# Side-chain changes in a minibinder for a bacterial Gcp-like domain-containing protein

Target, a bacterial Gcp-like domain-containing protein: MKNLIVDATRDKIFLTLIVSENIYTCTHENSKINFEKLMILINDFLKVNSSTLDQINIIYVNRGPGSFAGIRNSLATIKALFLTKKINYYCFSFEDFKGFKEVKYEEVPSLCEKFKIKKNLINPIYLS

Starting minibinder: MSEKVKELLEEFKEIIKKEPEALGEFKDIYKFLAKENPDKSEEEILENALDVIIEIYKDVLKPN

Computed backbone of the complex, before any changes:
């Protein structure tokens, strides 16, 4: 089971891949990112970690608050992947995880389950 | 052209008026969907691309 976490809301893009108990991470600058470039970053990150999009079970994407362009591009990306590859997704915010501070990306899947985050729902937070 | 697509096009026109960048973003999404789903008709690709862009922008269009 492989889970991908994408956060393009901040000054850097954070990517996390969970493969069983193993956690892989990378960061990229979040300037001039468009839909096509974000897809390239994701595919490259998966490739260097011996993975492909076809192996991903669920994608978790930070829905905000944060960078408008980053939120738009990342949400468009996971929606497009759902339409083309049928990869289910959860859109989370750290604000959804009440009572938890300094949440690490690897904790996001279990917290989405704990807080019953809706599957396949696009609900960006553009106003912080 | 189906009634659904006509409805989506009218909504997209309103989005572009408020956020002109949506047009470029839509073109990128359309290009990706067309490439990944070559067996789908142009109308199906258009509908899917409109669904994505509208869903992304819907809270931007809320009245003050």
């Amino acid at each position: 089971m492989k889970n991908l976490i994408v956060d393009a809301t901040r000054d850097k893009i954070f990517l996390t891949l969970i493969v069983s108990e193993n956690i892989y991470t990378c960061t990229h600058e979040n300037s001039k990112i468009n839909f096509e470039k974000l897809m390239i970053l994701i595919n490259d990150f998966l490739k260097v970690n011996s993975s492909t999009l076809d192996q991903i079970n669920i994608i978790y994407v930070n829905r905000g608050p944060g960078s408008f362009a980053g939120i738009r591009n990342s949400l468009a990306t996971i929606k497009a992947l759902f339409l083309t590859k049928k990869i289910n997704y959860y859109c989370f915010s750290f604000e959804d995880f009440k009572g938890f501070k300094e949440v690490k990306y690897e904790e996001v899947p279990s917290l989405c389950e704990k807080f019953k985050i809706k599957k396949n729902l696009i609900n960006p937070i553009y106003l912080s | 052209m189906s009634e659904k697509v006509k409805e989506l096009l009218e909504e997209f026109k309103e989005i572009i008026k408020k956020e002109p960048e949506a047009l470029g973003e839509f073109k990128d999404i359309y290009k990706f969907l067309a490439k990944e789903n070559p067996d789908k008709s142009e109308e199906e690709i258009l509908e899917n691309a409109l669904d994505v862009i509208i869903e992304i922008y819907k809270d931007v269009l809320k009245p003050n």

All structures were modelled, and each verdict on binding came from computation rather than experiment.

## Round 1

With Glu21→Ala + Ile29→Leu + Glu55→Trp, the binder was predicted to bind much more weakly. Ala21 and Trp55 lacked the negative charges that had formed salt bridges with the target's Arg72 and Lys79, although the tryptophan lay against Lys79 and Ile122. Leu29, in the binder's second helix, kept the target's Phe35 but lost Ala76, and the whole binder shifted. The missing charge pairs were a plausible cause, and the starting sequence remained the working design.

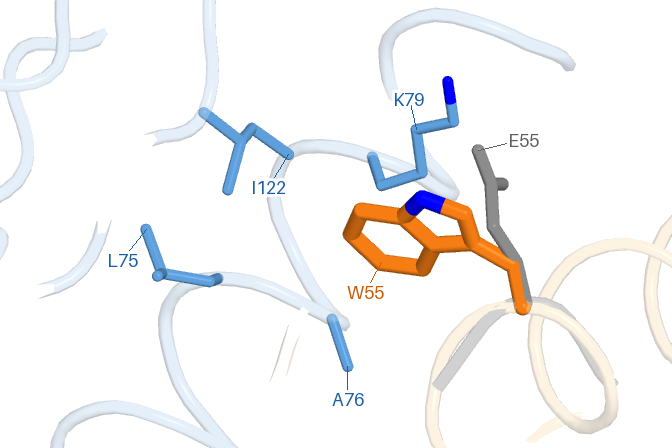
Glu55→Trp near the target's Lys79 and Ile122, with the old binder laid onto the new pose (old side chain gray, new orange, target residues blue). Each close-up shows one of several predicted models, with close polar atoms joined by dashes; only those that persist from model to model count as bonds in the text.

## Round 2

Computed binding went down after Glu21→Ala + Val52→Ala + Tyr57→Val. In the binder's third helix, Val52 had rested against the target's Ala76 and Lys79, whereas alanine only grazed the surface. The target's Arg72 lost both its salt bridge to Glu21 and its hydrogen bond to Tyr57, a loop residue. Binder Glu19 paired with the arginine instead, apparently too little to compensate for the shortened side chains.

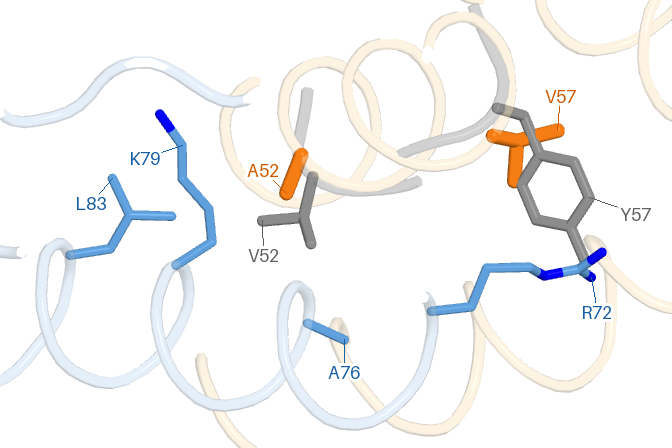
Val52→Ala and Tyr57→Val with the target's Arg72, Ala76, Lys79 and Leu83.

## Round 3

Glu21→Met + Ile29→Leu made the modelled interaction far weaker. Methionine found no lasting partner in place of the salt bridge to the target's Arg72. Leu29 again touched the target's Phe35 without Ala76, and binder Leu33 lost contact with the target's Ala80. Leucine branches farther from the backbone than isoleucine and may have fitted poorly, but its effect could not be separated from the lost charge.

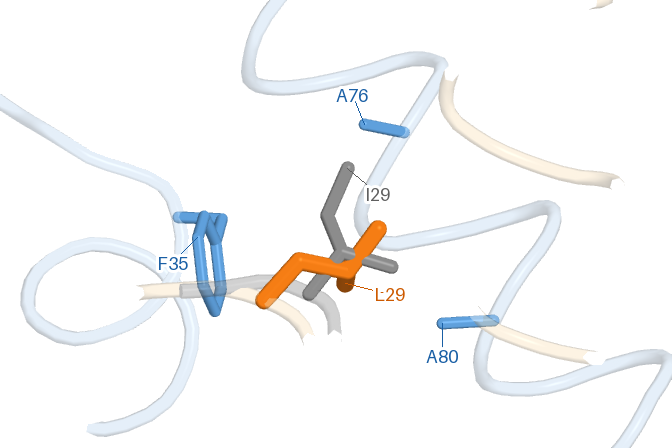
Ile29→Leu beside the target's Phe35, Ala76 and Ala80.

## Round 4

Predicted affinity fell steeply with Glu21→Ser + Glu55→Leu. The complex could not be modelled reliably, so the new contacts were unknown. As in round 1, the glutamates facing the target's Arg72 and Lys79 had been removed together, suggesting that charge pairing helped to position the binder.

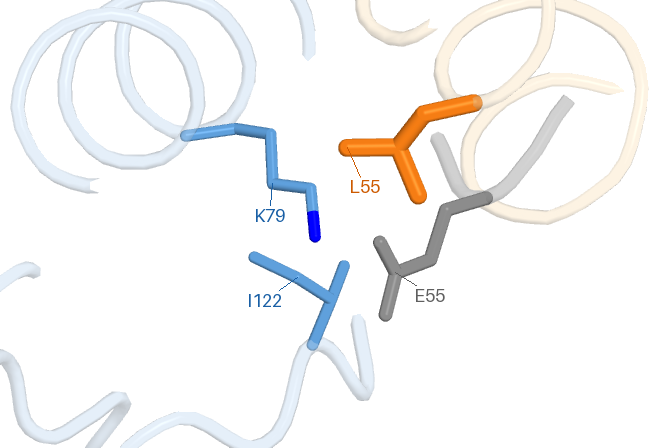
Glu55→Leu with the target's Lys79 and Ile122.

## Round 5

The variant carrying Val52→Thr + Ile56→Tyr was predicted to bind far more weakly, and its placement was uncertain. Both original side chains had met the target around Ala76, with Ile56 also touching Arg72 and Leu75. Threonine brought a hydroxyl to a nonpolar contact, while tyrosine probably needed more room than was available. Either could have disrupted the fit.

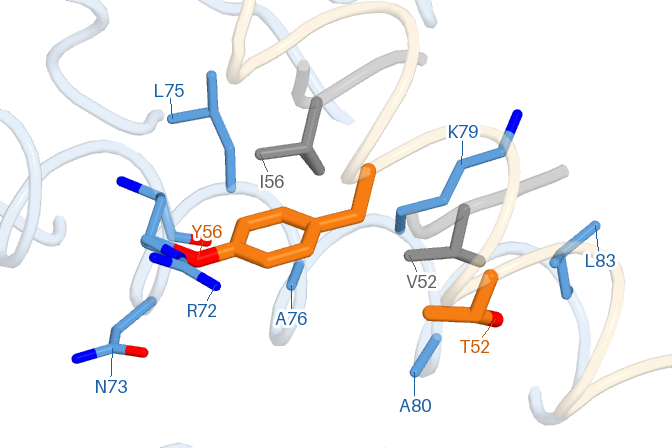
Ile56→Tyr and Val52→Thr near the target's Arg72, Leu75, Ala76 and Lys79.

## Round 6

Ile29→Val + Phe32→Trp left computed binding about the same. Tryptophan, in the binder's second helix, preserved the phenylalanine's contacts with the target's Phe35, Met39, Ala80 and Thr84 and extended to Leu81. Val29 kept the target's Phe35 but not Ala76, and binder Leu33 and Glu36 lost contacts. The largely nonpolar patch seemed to accept a bigger ring, but with no net gain the pair was not kept.

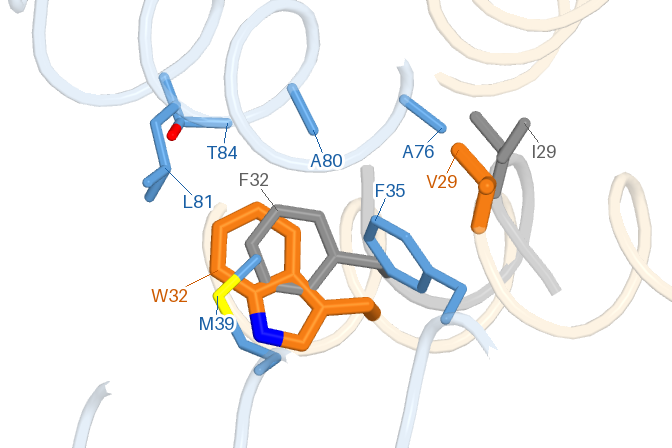
Phe32→Trp and Ile29→Val among the target's Phe35, Met39, Ala80, Leu81 and Thr84.

## Round 7

On its own, Glu21→Phe lowered predicted affinity. The salt bridge to the target's Arg72 disappeared, and the ring made no persistent contact in return. This single change supported the inference that charge was what position 21 contributed, in keeping with the earlier alanine, methionine and serine variants.

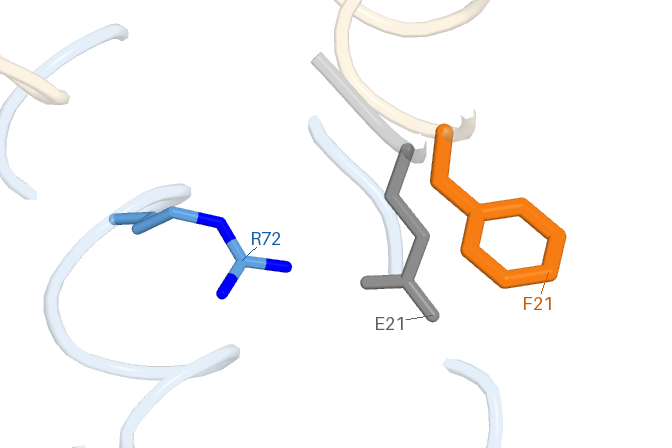
Glu21→Phe near the target's Arg72.

## Round 8

The modelled interaction became much weaker with Asn48→His. Like the asparagine, this histidine in the binder's third helix touched the target's Leu83. Elsewhere, binder Asp28 lost the target's Phe35, and Glu55 lay more closely along the target's Lys79. These small differences did not explain so large a drop.

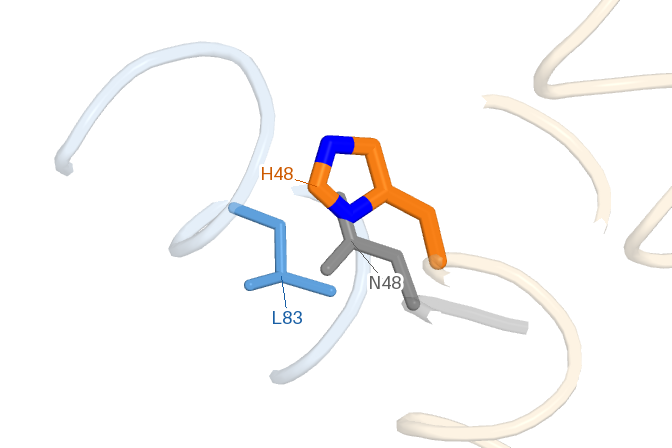
Asn48→His beside the target's Leu83.

## Round 9

Ile56→Val raised predicted affinity and was taken into the working design. At the end of the binder's third helix, valine touched the target's Arg72, Leu75 and Ala76 and retained the backbone hydrogen bond to Tyr126, just as isoleucine had. The contacts therefore offered no explanation, although a side chain shorter by one carbon may have sat more easily in a tight space.

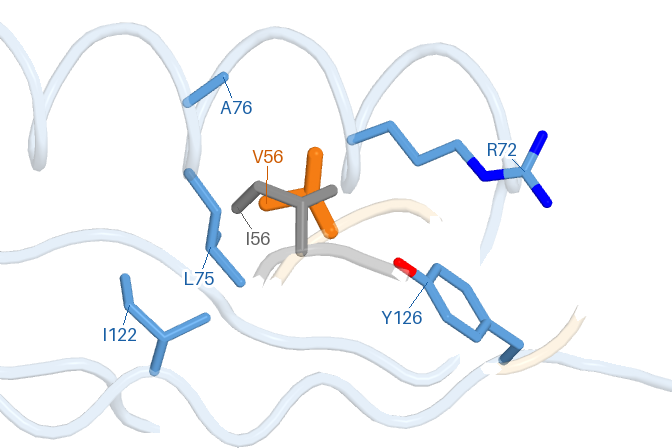
Ile56→Val with the target's Arg72, Leu75, Ala76 and Tyr126.

## Round 10

Computed binding dropped sharply after Phe32→Met + Leu33→Ile + Asn37→Leu. Met32 covered much of the ring's former patch but exchanged the target's Thr84 for Leu81. Ile33 moved from the target's Ala80 to Thr84, which Leu37, in the following loop, also touched. All the new side chains were hydrophobic, so shape may have mattered, including the replacement of a flat ring by a flexible chain.

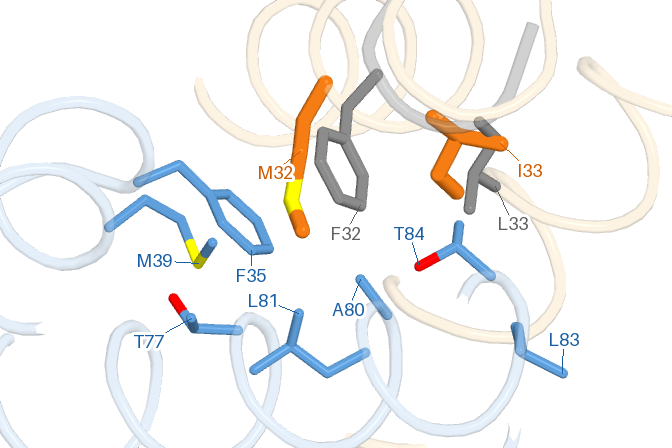
Phe32→Met and Leu33→Ile facing the target's Phe35, Met39, Ala80, Leu81 and Thr84.

## Round 11

With Glu25→Leu + Ile29→Val + Lys58→Pro, the binder was predicted to bind more tightly, and all three changes were carried forward. Glu25, initially paired with the target's Arg72, by now only brushed Asn73. Leucine instead lay against the target's Phe35 and Ala76, covering the alanine that Val29 no longer reached. In the binder's final loop, Pro58 met the target's Pro124, where lysine had made no stable contact. Added nonpolar contact was a likely benefit, though no change was tested alone.

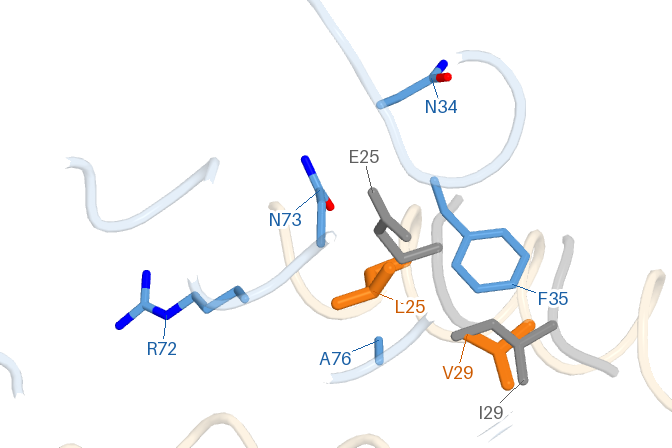
Glu25→Leu and Ile29→Val near the target's Phe35, Arg72, Asn73 and Ala76.

## Round 12

Asn37→Met + Ile54→Ala strengthened the modelled interaction, and both joined the working design. Asparagine had only skimmed the target's Leu83 and Thr84, whereas methionine settled against Thr84. Position 54, in the binder's third helix, had no regular target contact before or after, but Val56 gained a backbone hydrogen bond to the target's Arg72. Either the loop contact or an indirect adjustment of the helix could have helped.

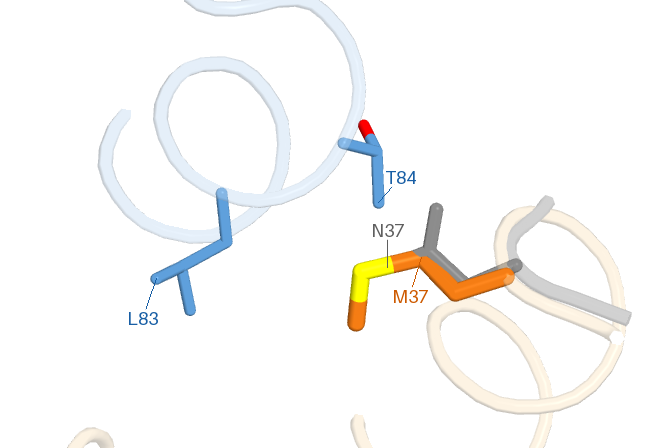
Asn37→Met next to the target's Leu83 and Thr84.

## Round 13

A large fall in predicted affinity followed Leu33→Asp + Glu55→Gln + Asp59→Phe, and no dependable model of the complex emerged. Leu33 had covered the target's Ala80 and Leu83, a nonpolar surface ill suited to a carboxylate. Glu55 and Asp59, the latter in the binder's final loop, had formed salt bridges with the target's Lys79 and Arg72. Charge was thus added and removed in what were probably unfavorable places.

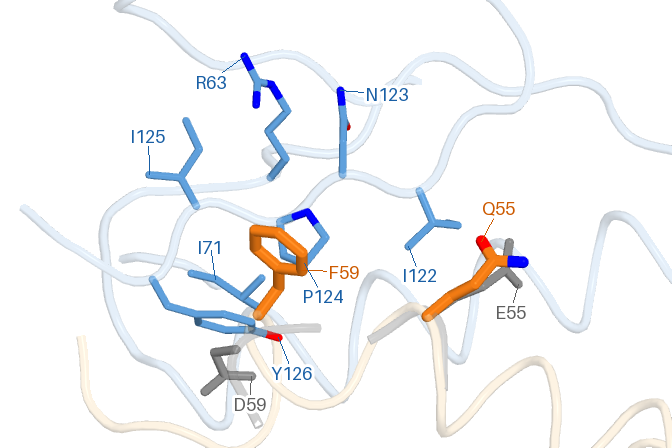
Glu55→Gln and Asp59→Phe near the target's Ile122, Pro124 and Tyr126, with the variant laid onto the earlier design's pose.

## Round 14

Leu25→Ser + Phe32→Ser + Met37→Tyr sent computed binding far down and left the binder's position unresolved. Small, polar serines replaced the leucine and phenylalanine that had both touched the target's Phe35, presumably stripping away much of the hydrophobic interface. The effect of tyrosine at the former contact with the target's Thr84 could not be told apart.

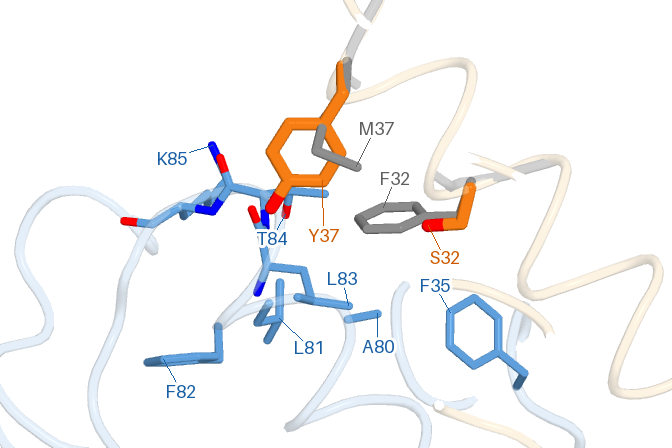
Phe32→Ser and Met37→Tyr near the target's Phe35, Ala80 and Thr84, with the variant laid onto the earlier design's pose.

## Round 15

The modelled interaction weakened with Phe32→Leu + Val56→Asn + Asp59→Asn. Leu32 reached only the target's Phe35, giving up Met39, Ala80 and Thr84. Polar Asn56 kept the backbone hydrogen bond to the target's Tyr126 but lost Arg72, Leu75 and Ala76. Neutral Asn59 could not continue the salt bridge to that arginine, which paired with binder Glu21 instead. Each change removed contacts, so each may have contributed.

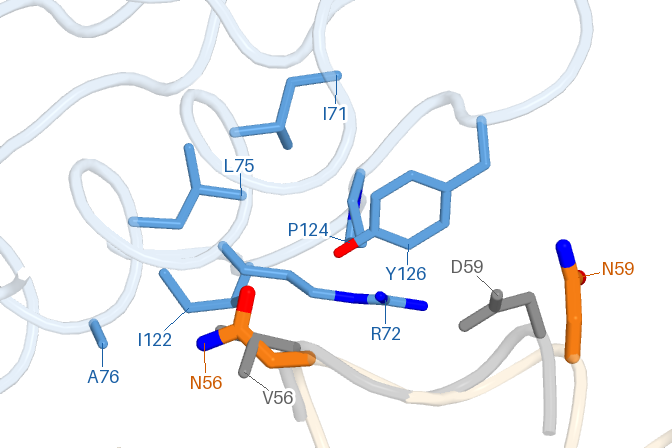
Val56→Asn and Asp59→Asn with the target's Arg72, Leu75, Ala76 and Tyr126.

## Round 16

Predicted affinity was essentially unchanged by Leu8→Ala. Neither side chain, in the binder's first helix, engaged the target, which probably accounted for the indifference. The working design kept its leucine.

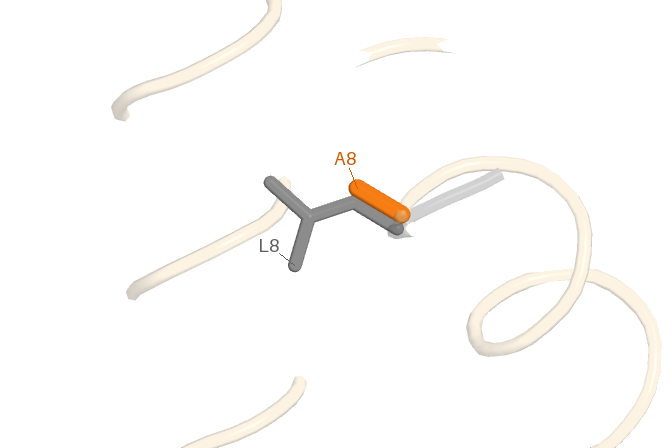
Leu8→Ala, with no target residue close enough to be drawn.

## Round 17

Computed binding held roughly steady after Glu14→Ile + Lys31→Arg + Pro58→Ala, and the set was not adopted. Position 14 stayed clear of the target. Arg31, in the binder's second helix, only grazed the target's Glu36, with which lysine had formed a salt bridge, and Ala58 lost the target's Pro124. Meanwhile binder Leu25 and Val56 gained side-chain contact with the target's Arg72. The lost contacts were either dispensable or offset by these gains.

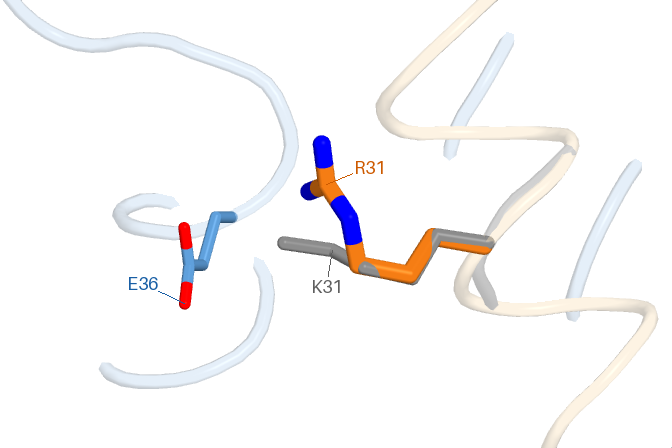
Lys31→Arg beside the target's Glu36.

## Round 18

With Leu25→Gln + Lys31→Leu, the binder was predicted to bind more weakly. Glutamine traded nonpolar contact with the target's Phe35 and Ala76 for hydrogen bonds to Asn73 and the backbone of Arg72. Leu31 gave up the salt bridge to the target's Glu36, and binder Val56 lost its backbone hydrogen bond to the target's Arg72. Since round 17 had tolerated losing that salt bridge, the polar residue at 25 was the likelier cause, though it was not isolated.

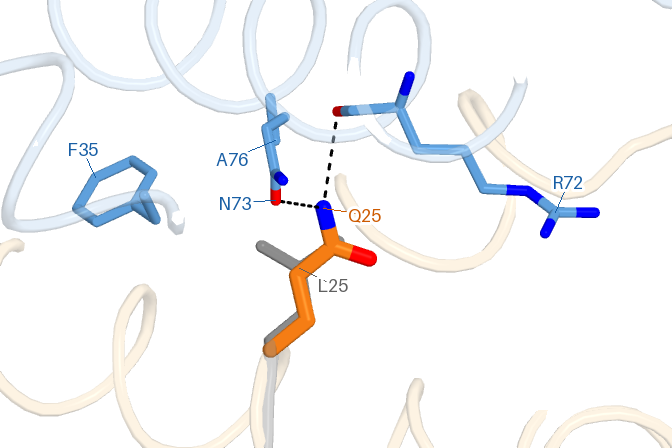
Leu25→Gln among the target's Phe35, Arg72, Asn73 and Ala76.

## The final design

The best design was the one reached in round 12: MSEKVKELLEEFKEIIKKEPEALGLFKDVYKFLAKEMPDKSEEEILENALDVIAEVYPDVLKPN

It carried Glu25→Leu + Ile29→Val + Asn37→Met + Ile54→Ala + Ile56→Val + Lys58→Pro. Its interface was modelled with confidence, and it was predicted to bind far more tightly than the starting sequence.

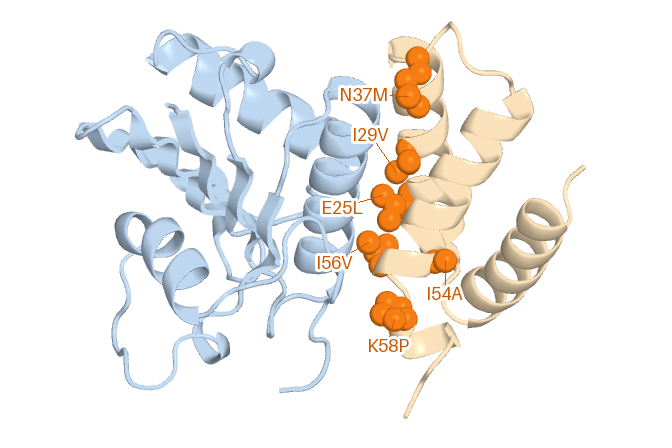
The final complex, with the target pale blue, the binder pale orange and side chains that differ from the start as orange spheres.

## What the target wants from a binder

The predictions favored hydrophobic cover for the target's helical surface, from Phe35 and Met39 across Ala76 and Ala80 to Leu83 and Thr84. On the binder, this meant an aromatic ring at 32, supported by Leu25, Val29, Leu33 and Met37. Compact, nonpolar valines suited positions 52 and 56 near the target's Ala76, and the preference for valine over isoleucine at 56 was the only gain traced to a single change.

Around that surface, the predictions favored acidic partners for the target's basic residues: Glu55 for Lys79, and Glu21 or, in the final design, Asp59 for Arg72. Binder Lys31 and Pro58 appeared less critical, and the first helix tolerated the changes tried.

The changes to avoid were those that accompanied weaker computed binding: neutralizing those acids, putting polar groups at 25, 32, 33, 52 or 56, giving up the ring at 32, and introducing Leu29, His48 or a bulky residue at 56. Most were tested only in combination, so the firmest cautions concerned replacing Glu21 in the starting design and placing histidine at 48.